# Substitutions in a minibinder against DNA-invertase Hin

The starting design was a 68-residue minibinder that laid two helices against a largely hydrophobic, helical surface of the bacterial DNA-invertase Hin.

Target sequence: MTGQRIGYIRVSTFDQNPERQLEGVKVDRAFSDKASGKDVKRPQLEALISFARTGDTVVVHSMDRLARNLDDLRRIVQTLTQRGVHIEFVKEHLSFTGEDSPMANLMLSVMGALLQS

Starting design: SSRLRAMVREALEEAMAFLEALARNGDPEAADQLESFEENRELLVDQVVFLYRRQRRERRRRGDDDDD

The predicted pose of the binder on its target:
């Protein structure tokens, strides 16, 4: 059977409408963090990563709501996909499944190239 | 090959949009990376195309990919 769809929401104290991030998106469970500047504390993201199982799909509104920088983005995506957990970014229309999606693989390569510069 | 380079450029645009979002939140490293990316766009395209082709050749040599 298909796995669960797990939403992740990260909001700042200045967001007026955090509910819009996943409006209309089917999710079975959601985890939400409050962000303040470059704070590295993301306990609900850590909990989500521990909760997710092979076959699950993590849904996030956009890459900048998930990751603090390119290295962080690449590491989170690779950690989840190596465990068979899929990731969907609604705004970017990108999915990372661990299967060889040409665009997803190119995105990972771009991130790697930028980090080496 | 022009198709591959077009796809690489599309992926670079997505990475750039991500950096723009971080820079709008005041991240000076993201702003510096975005500026460097803009100045070196074609070099980065060449690097990504090279890495993609090398990675594909290595999979074929090891027999990991059954697709001919």
């Amino acid at each position: 059977m298909t796995g669960q769809r797990i939403g992740y929401i990260r909001v700042s104290t200045f967001d007026q409408n955090p509910e819009r991030q996943l409006e209309g998106v089917k999710v079975d469970r959601a985890f939400s963090d409050k962000a303040s500047g470059k704070d590295v504390k993301r306990p609900q993201l850590e909990a989500l990563i521990s909760f997710a199982r092979t076959g699950d799909t993590v849904v996030v509104h956009s890459m900048d709501r998930l990751a603090r920088n390119l290295d962080d983005l690449r590491r989170i995506v690779q950690t989840l996909t190596q465990r068979g957990v899929h990731i969907e970014f609604v705004k970017e229309h990108l999915s990372f499944t661990g299967e060889d999606s040409p665009m997803a693989n190119l995105m990972l390569s771009v991130m790697g190239a930028l980090l080496q510069s | 090959s022009s198709r591959l380079r077009a796809m690489v450029r599309e992926a670079l645009e997505e990475a750039m949009a991500f950096l723009e979002a971080l820079a709008r939140n005041g991240d000076p490293e993201a702003a510096d990376q975005l500026e460097s990316f803009e100045e070196n766009r074609e070099l980065l395209v060449d690097q990504v195309v090279f890495l993609y082709r090398r990675q594909r050749r290595e999979r074929r040599r090891r027999g990991d990919d059954d697709d001919d």

Along the binder's first helix, Leu4, Met7, Val8 and Ala11 gathered around target Leu106, while Phe18 nestled among target Met63, Asp64, Ala67, Asn69, Leu70 and Leu73. From the second helix, Phe37, Leu44, Val48 and Tyr52 covered the target's Leu106 to Leu114 stretch.

Every structure and effect on binding here came from computation, not experiment. Each round modified the best design so far, which I call the template.

## Phenylalanine 18 to methionine, leucine 19 to tyrosine

Introduced together, these substitutions compromised predicted affinity, and the template stayed. Phe18 had filled a broad site, with Leu19 beside it on target Leu70. The variant could not be placed reliably, so losing the flat ring and crowding Leu70 both remained possible causes.

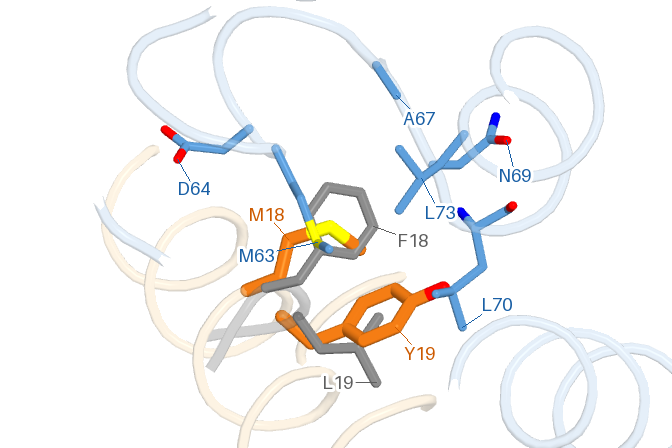
Phenylalanine 18 to methionine and leucine 19 to tyrosine, overlaid on the earlier pose near target Met63, Leu70 and Leu73, with old side chains gray, new ones orange and target residues blue. The close-ups each come from a single predicted structure, whose polar contacts are dashed; some don't hold up in repeat predictions, and the text doesn't count them.

## Glutamate 14 to alanine

My reading of the prediction was that glutamate 14 to alanine left binding about unchanged. Both side chains rested against target Met107, suggesting that this contact needed no carboxylate. The template kept glutamate.

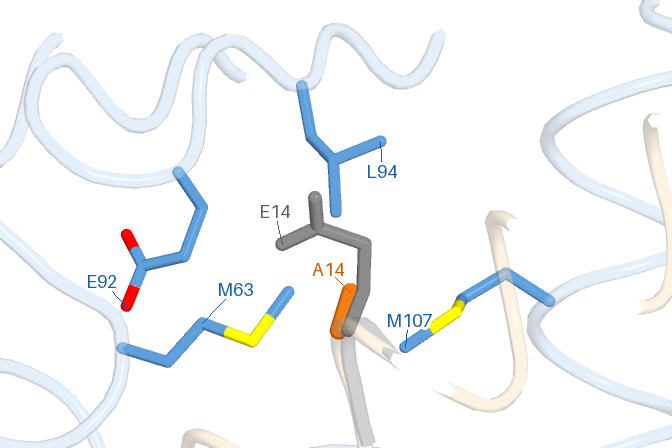
Glutamate 14 to alanine, with target Met63, Glu92, Leu94 and Met107.

## Valine 8 to phenylalanine, alanine 15 to tyrosine

In this binder, the two aromatic substitutions sharply reduced predicted binding and were dropped. Val8 had lain against target Leu106, and Ala15 had grazed target Met107, Val110 and Leu114. No dependable pose emerged; either ring may have been too bulky for that arrangement.

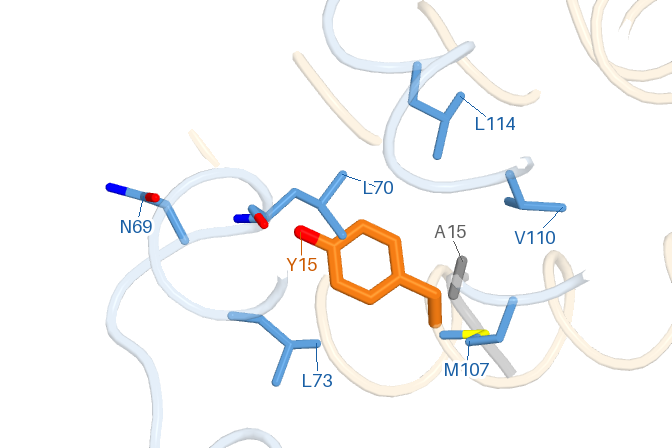
Alanine 15 to tyrosine, overlaid on the earlier pose near target Leu70, Met107, Val110 and Leu114.

## Leucine 12 to valine

The thing to know about leucine 12 to valine was that it greatly weakened the modelled interaction, so leucine stayed. Leu12 had only brushed target Val110, which hardly explained why the variant's placement became uncertain. Valine, branched close to the backbone, may have suited the helix less well.

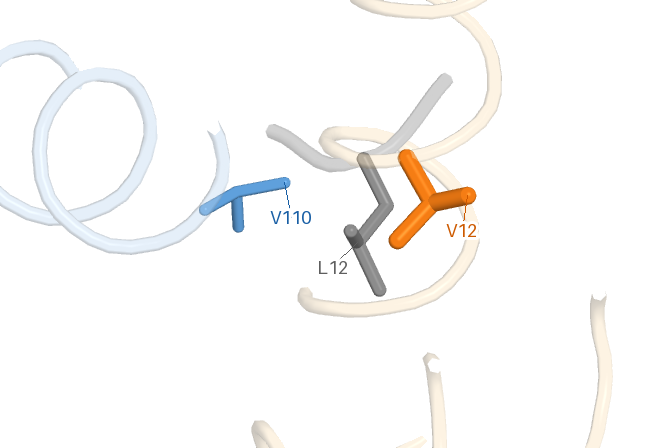
Leucine 12 to valine, with target Val110.

## Alanine 11 to leucine

Changing alanine 11 to leucine was expected to make binding tighter, and this variant became the template. Alanine had touched target Leu106 and Met107; leucine kept both and reached target Leu94 and Met103, apparently filling spare hydrophobic space. Elsewhere, binder Tyr52 gained target Asn105, Leu22 gained target Asn69, and Glu14 left target Met107.

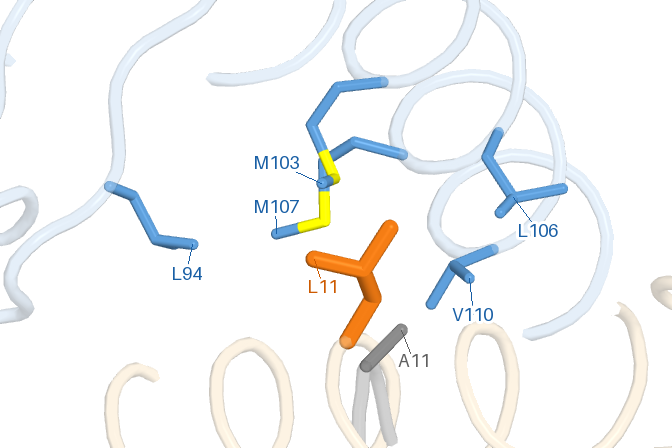
Alanine 11 to leucine, with target Leu94, Met103, Leu106 and Met107.

## Alanine 15 to valine, phenylalanine 37 to leucine

This pair was strongly unfavorable for predicted binding and was discarded. Ala15 had skimmed the target helix, and Phe37 had leaned on target Leu114. With both changed and no trustworthy pose, I could blame neither substitution individually.

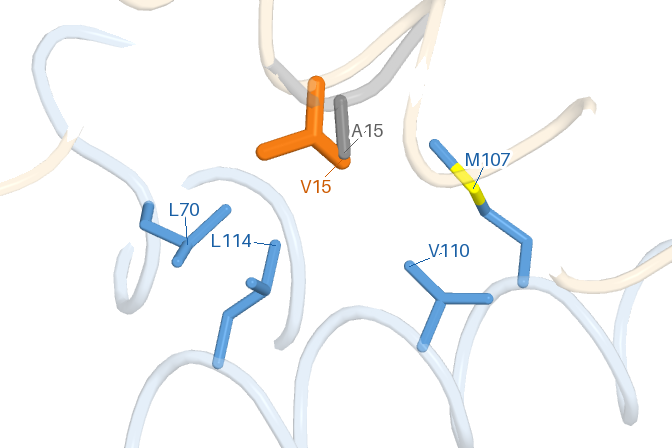
Alanine 15 to valine, overlaid on the earlier pose near target Leu70, Met107, Val110 and Leu114.

## Leucine 11 to phenylalanine, phenylalanine 18 to histidine

Introduced into the template, these substitutions gave a severely compromised predicted affinity and were set aside. Leu11 had fitted between target Leu94 and Met107, and Phe18 against target Met63, Leu70 and Leu73. The variant's position was unresolved, but a rigid ring might have crowded the first site, or polar histidine suited the second poorly.

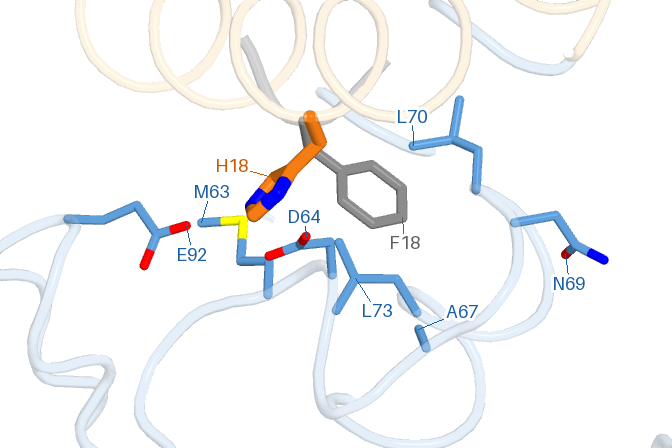
Phenylalanine 18 to histidine, overlaid on the earlier pose near target Met63, Asp64, Leu70 and Leu73.

## Leucine 12 to valine alongside Leu11

I took from the model that leucine 12 to valine greatly weakened binding on this template too, and leucine remained. Leu12 now sat against target Val110 and Leu114, whereas the valine variant again lacked a reliable placement. Shorter reach and lower helix propensity were both plausible reasons.

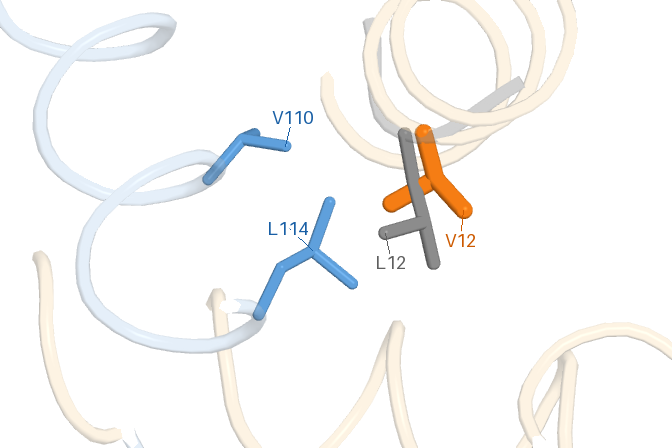
Leucine 12 to valine, with target Val110 and Leu114.

## Valine 48 to isoleucine

In this template, valine 48 to isoleucine sharply reduced computed binding and was not kept. Val48 had rested on target Ser109 and Val110. The variant had no convincing pose, and the old contacts did not explain why one extra carbon cost so much here.

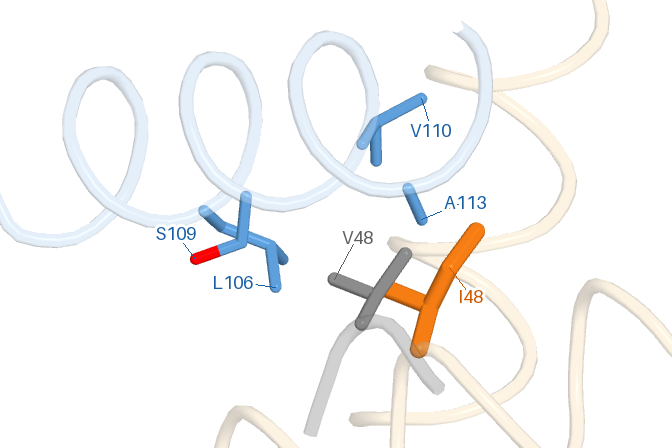
Valine 48 to isoleucine, with target Leu106, Ser109, Val110 and Ala113.

## Glutamate 14 to alanine, alanine 15 to valine

What mattered about this pair was that it greatly strengthened the predicted interaction, giving a new template. Val15 pressed against target Met107 and Leu114, which alanine had only grazed. Ala14 lightly touched target Met63 and Leu94, where glutamate had lain against Glu92 and Leu94. A salt bridge from binder Arg59 to target Asp100 disappeared.

Fuller hydrophobic packing and removing an acid beside Glu92 could both have helped, though neither was tested alone on this template. Valine's earlier showing alongside Leu37 had evidently depended on its company.

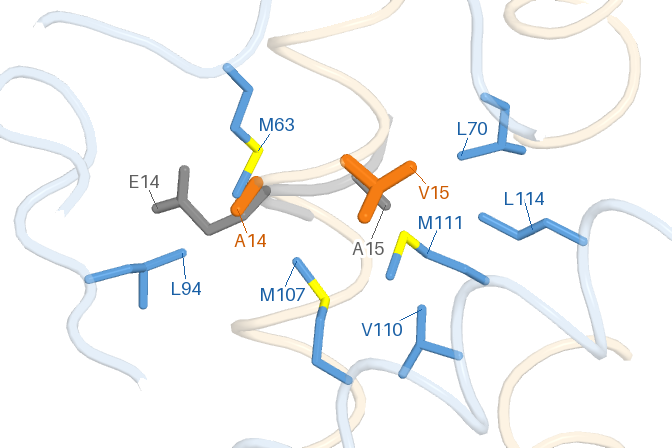
Glutamate 14 to alanine and alanine 15 to valine, with target Met63, Leu94, Met107 and Leu114.

## Glutamine 47 to alanine, valine 48 to tryptophan

Adding these substitutions was expected to make binding much weaker, so the template stood. Position 47 made no lasting target contact either way. Trp48 traded valine's partners, target Ser109 and Val110, for Leu106, Met107 and Met111. The binder shifted, pulling its Leu4, Met7 and Val8 off target Leu106, which suggested that the large ring could not fit the original arrangement.

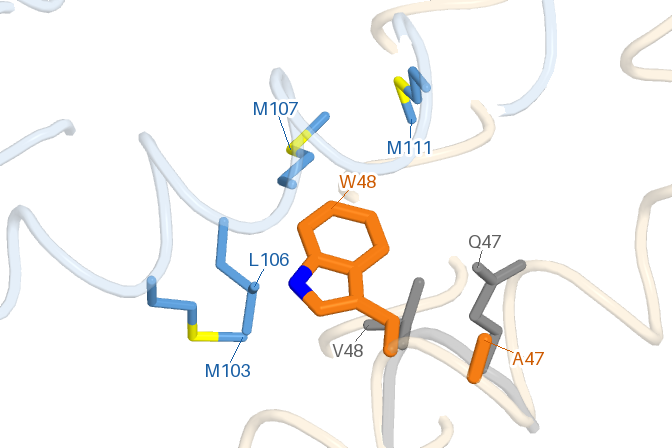
Glutamine 47 to alanine and valine 48 to tryptophan, with the old binder overlaid on the new pose near target Leu106, Met107 and Met111.

## Valine 48 to isoleucine, glutamine 55 to lysine

Together, these substitutions were favorable for predicted binding, and both entered the template. Ile48 kept target Val110 and exchanged Ser109 for Ala113, a nonpolar match. Lys55 gave up glutamine's hydrogen bond to target Ser109, barely reaching it, while binder Val15 gained target Leu70. Since isoleucine alone had fared badly earlier, its acceptance may have depended on Lys55 or on Ala14 and Val15.

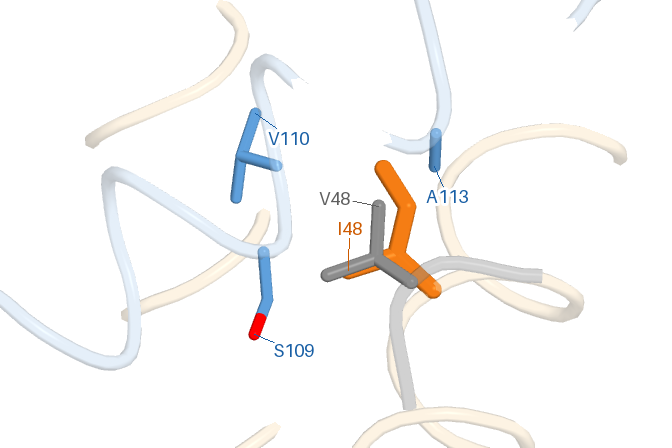
Valine 48 to isoleucine, with target Ser109, Val110 and Ala113.

## Leucine 11 to valine, phenylalanine 37 to leucine

Once introduced, these smaller side chains left predicted affinity badly compromised, and neither was retained. Val11 no longer reached target Leu94, and Leu37 held target Leu114 but lost Leu70. Binder Val15 also slipped off target Leu70 and Leu114. I inferred looser hydrophobic packing, without being able to apportion the loss.

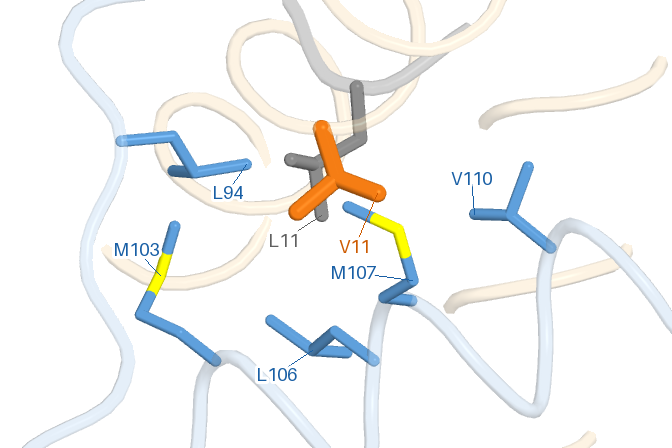
Leucine 11 to valine, with target Leu94, Met103, Leu106, Met107 and Val110.

## Valine 15 to phenylalanine, aspartate 27 to glutamate

As I read the prediction, this pair weakened binding, leaving the template in place. Phe15 abandoned target Leu70 and Leu114 for a site including Met63, Leu73, Leu94 and Met111, and the binder's loop residue Glu27 closed in on target Arg68. But the pose moved, and binder Leu4, Met7 and Val8 lost target Leu106. Accommodating the ring probably cost more than it gained.

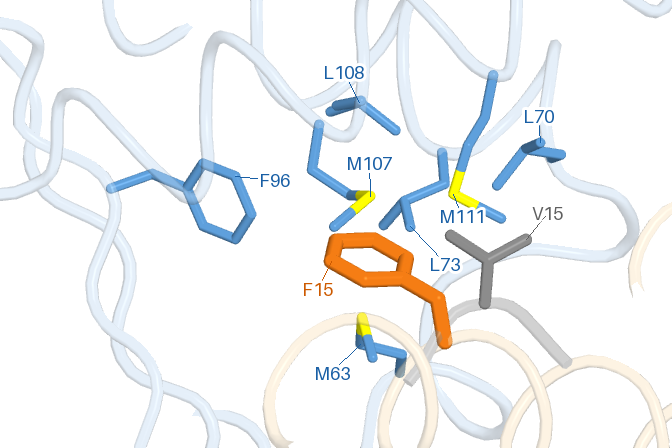
Valine 15 to phenylalanine, with target Met63, Leu73, Met107 and Met111.

## Phenylalanine 37 to tryptophan

In this binder, phenylalanine 37 to tryptophan greatly reduced modelled binding and was rejected. Tryptophan kept target Leu114 and hydrogen-bonded to target Ser117, but lost Leu70, while binder Leu11 lost target Val110. The bulkier ring may have disturbed the surrounding fit.

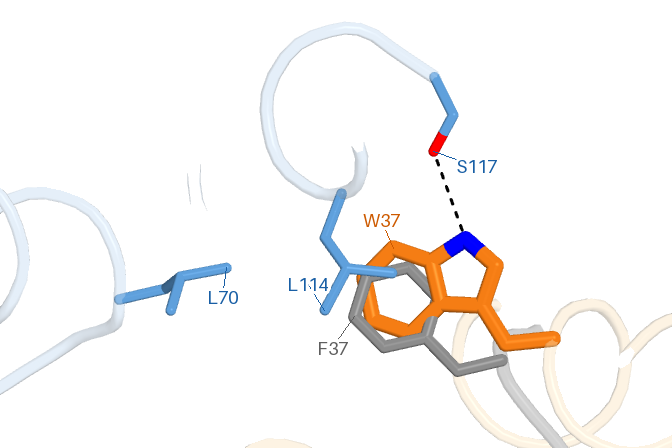
Phenylalanine 37 to tryptophan, with target Leu70, Leu114 and Ser117.

## Valine 8 to alanine, phenylalanine 37 to asparagine

The point about this pair was that it left the predicted interaction roughly alone, so the template stayed. Ala8 still touched target Leu106. Asn37, like tryptophan, kept target Leu114, lost Leu70 and hydrogen-bonded to Ser117, so those changes alone could not explain tryptophan's penalty. New contacts, from binder Leu11 to target Phe96 and from Leu12 and Val15 to target Val110, may have compensated.

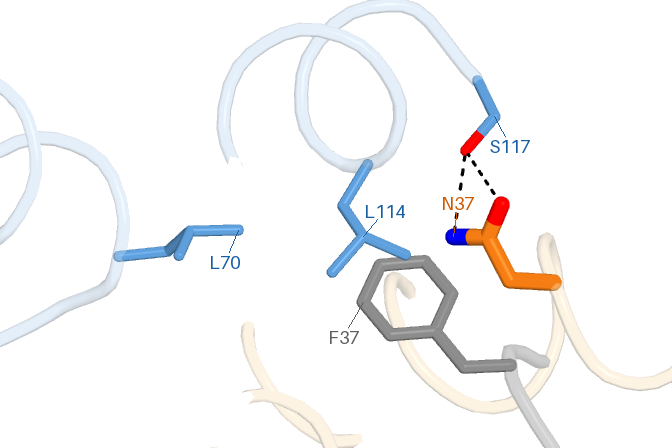
Phenylalanine 37 to asparagine, with target Leu70, Leu114 and Ser117.

## What this target wanted from a binder

The best design carried Leu11, Ala14, Val15, Ile48 and Lys55. Its interface was confidently modelled, and its predicted binding far exceeded that of the start.

Final design: SSRLRAMVRELLEAVMAFLEALARNGDPEAADQLESFEENRELLVDQIVFLYRRKRRERRRRGDDDDD

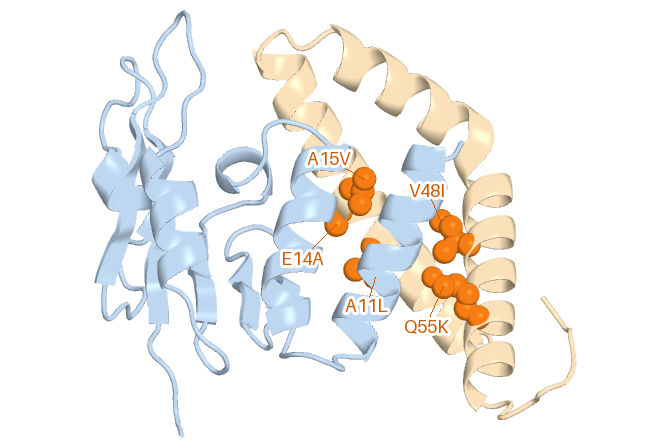
The final complex, with the target pale blue, the binder pale orange and the side chains that differ from the start as orange spheres.

The predictions favored a continuous hydrophobic face with carefully sized side chains. On the binder's first helix, that meant leucine at 11 reaching target Leu94, leucine at 12 against target Leu114, and valine at 15, paired with alanine at 14, spanning target Leu70, Met107 and Leu114. Phe18 was best retained beside target Met63, Leu70 and Leu73, although it was only ever replaced in pairs.

Binder Leu4, Met7, Val8 and Tyr52 enclosed target Leu106, and both shifted poses that stripped the first helix from it scored worse. On the second helix, Phe37 and Leu44 covered target Leu114, with Asn37 tolerated alongside Ala8. Position 48 suited a modest aliphatic side chain over target Val110, with isoleucine favored only in the company of Ala14, Val15 and Lys55.

The predictions disfavored valine at 12, tryptophan at 37, and every pair containing leucine at 37 or a new aromatic ring at 8, 11, 15 or 48. Fit that preserved the pose appeared to matter more than added bulk or any single hydrogen bond.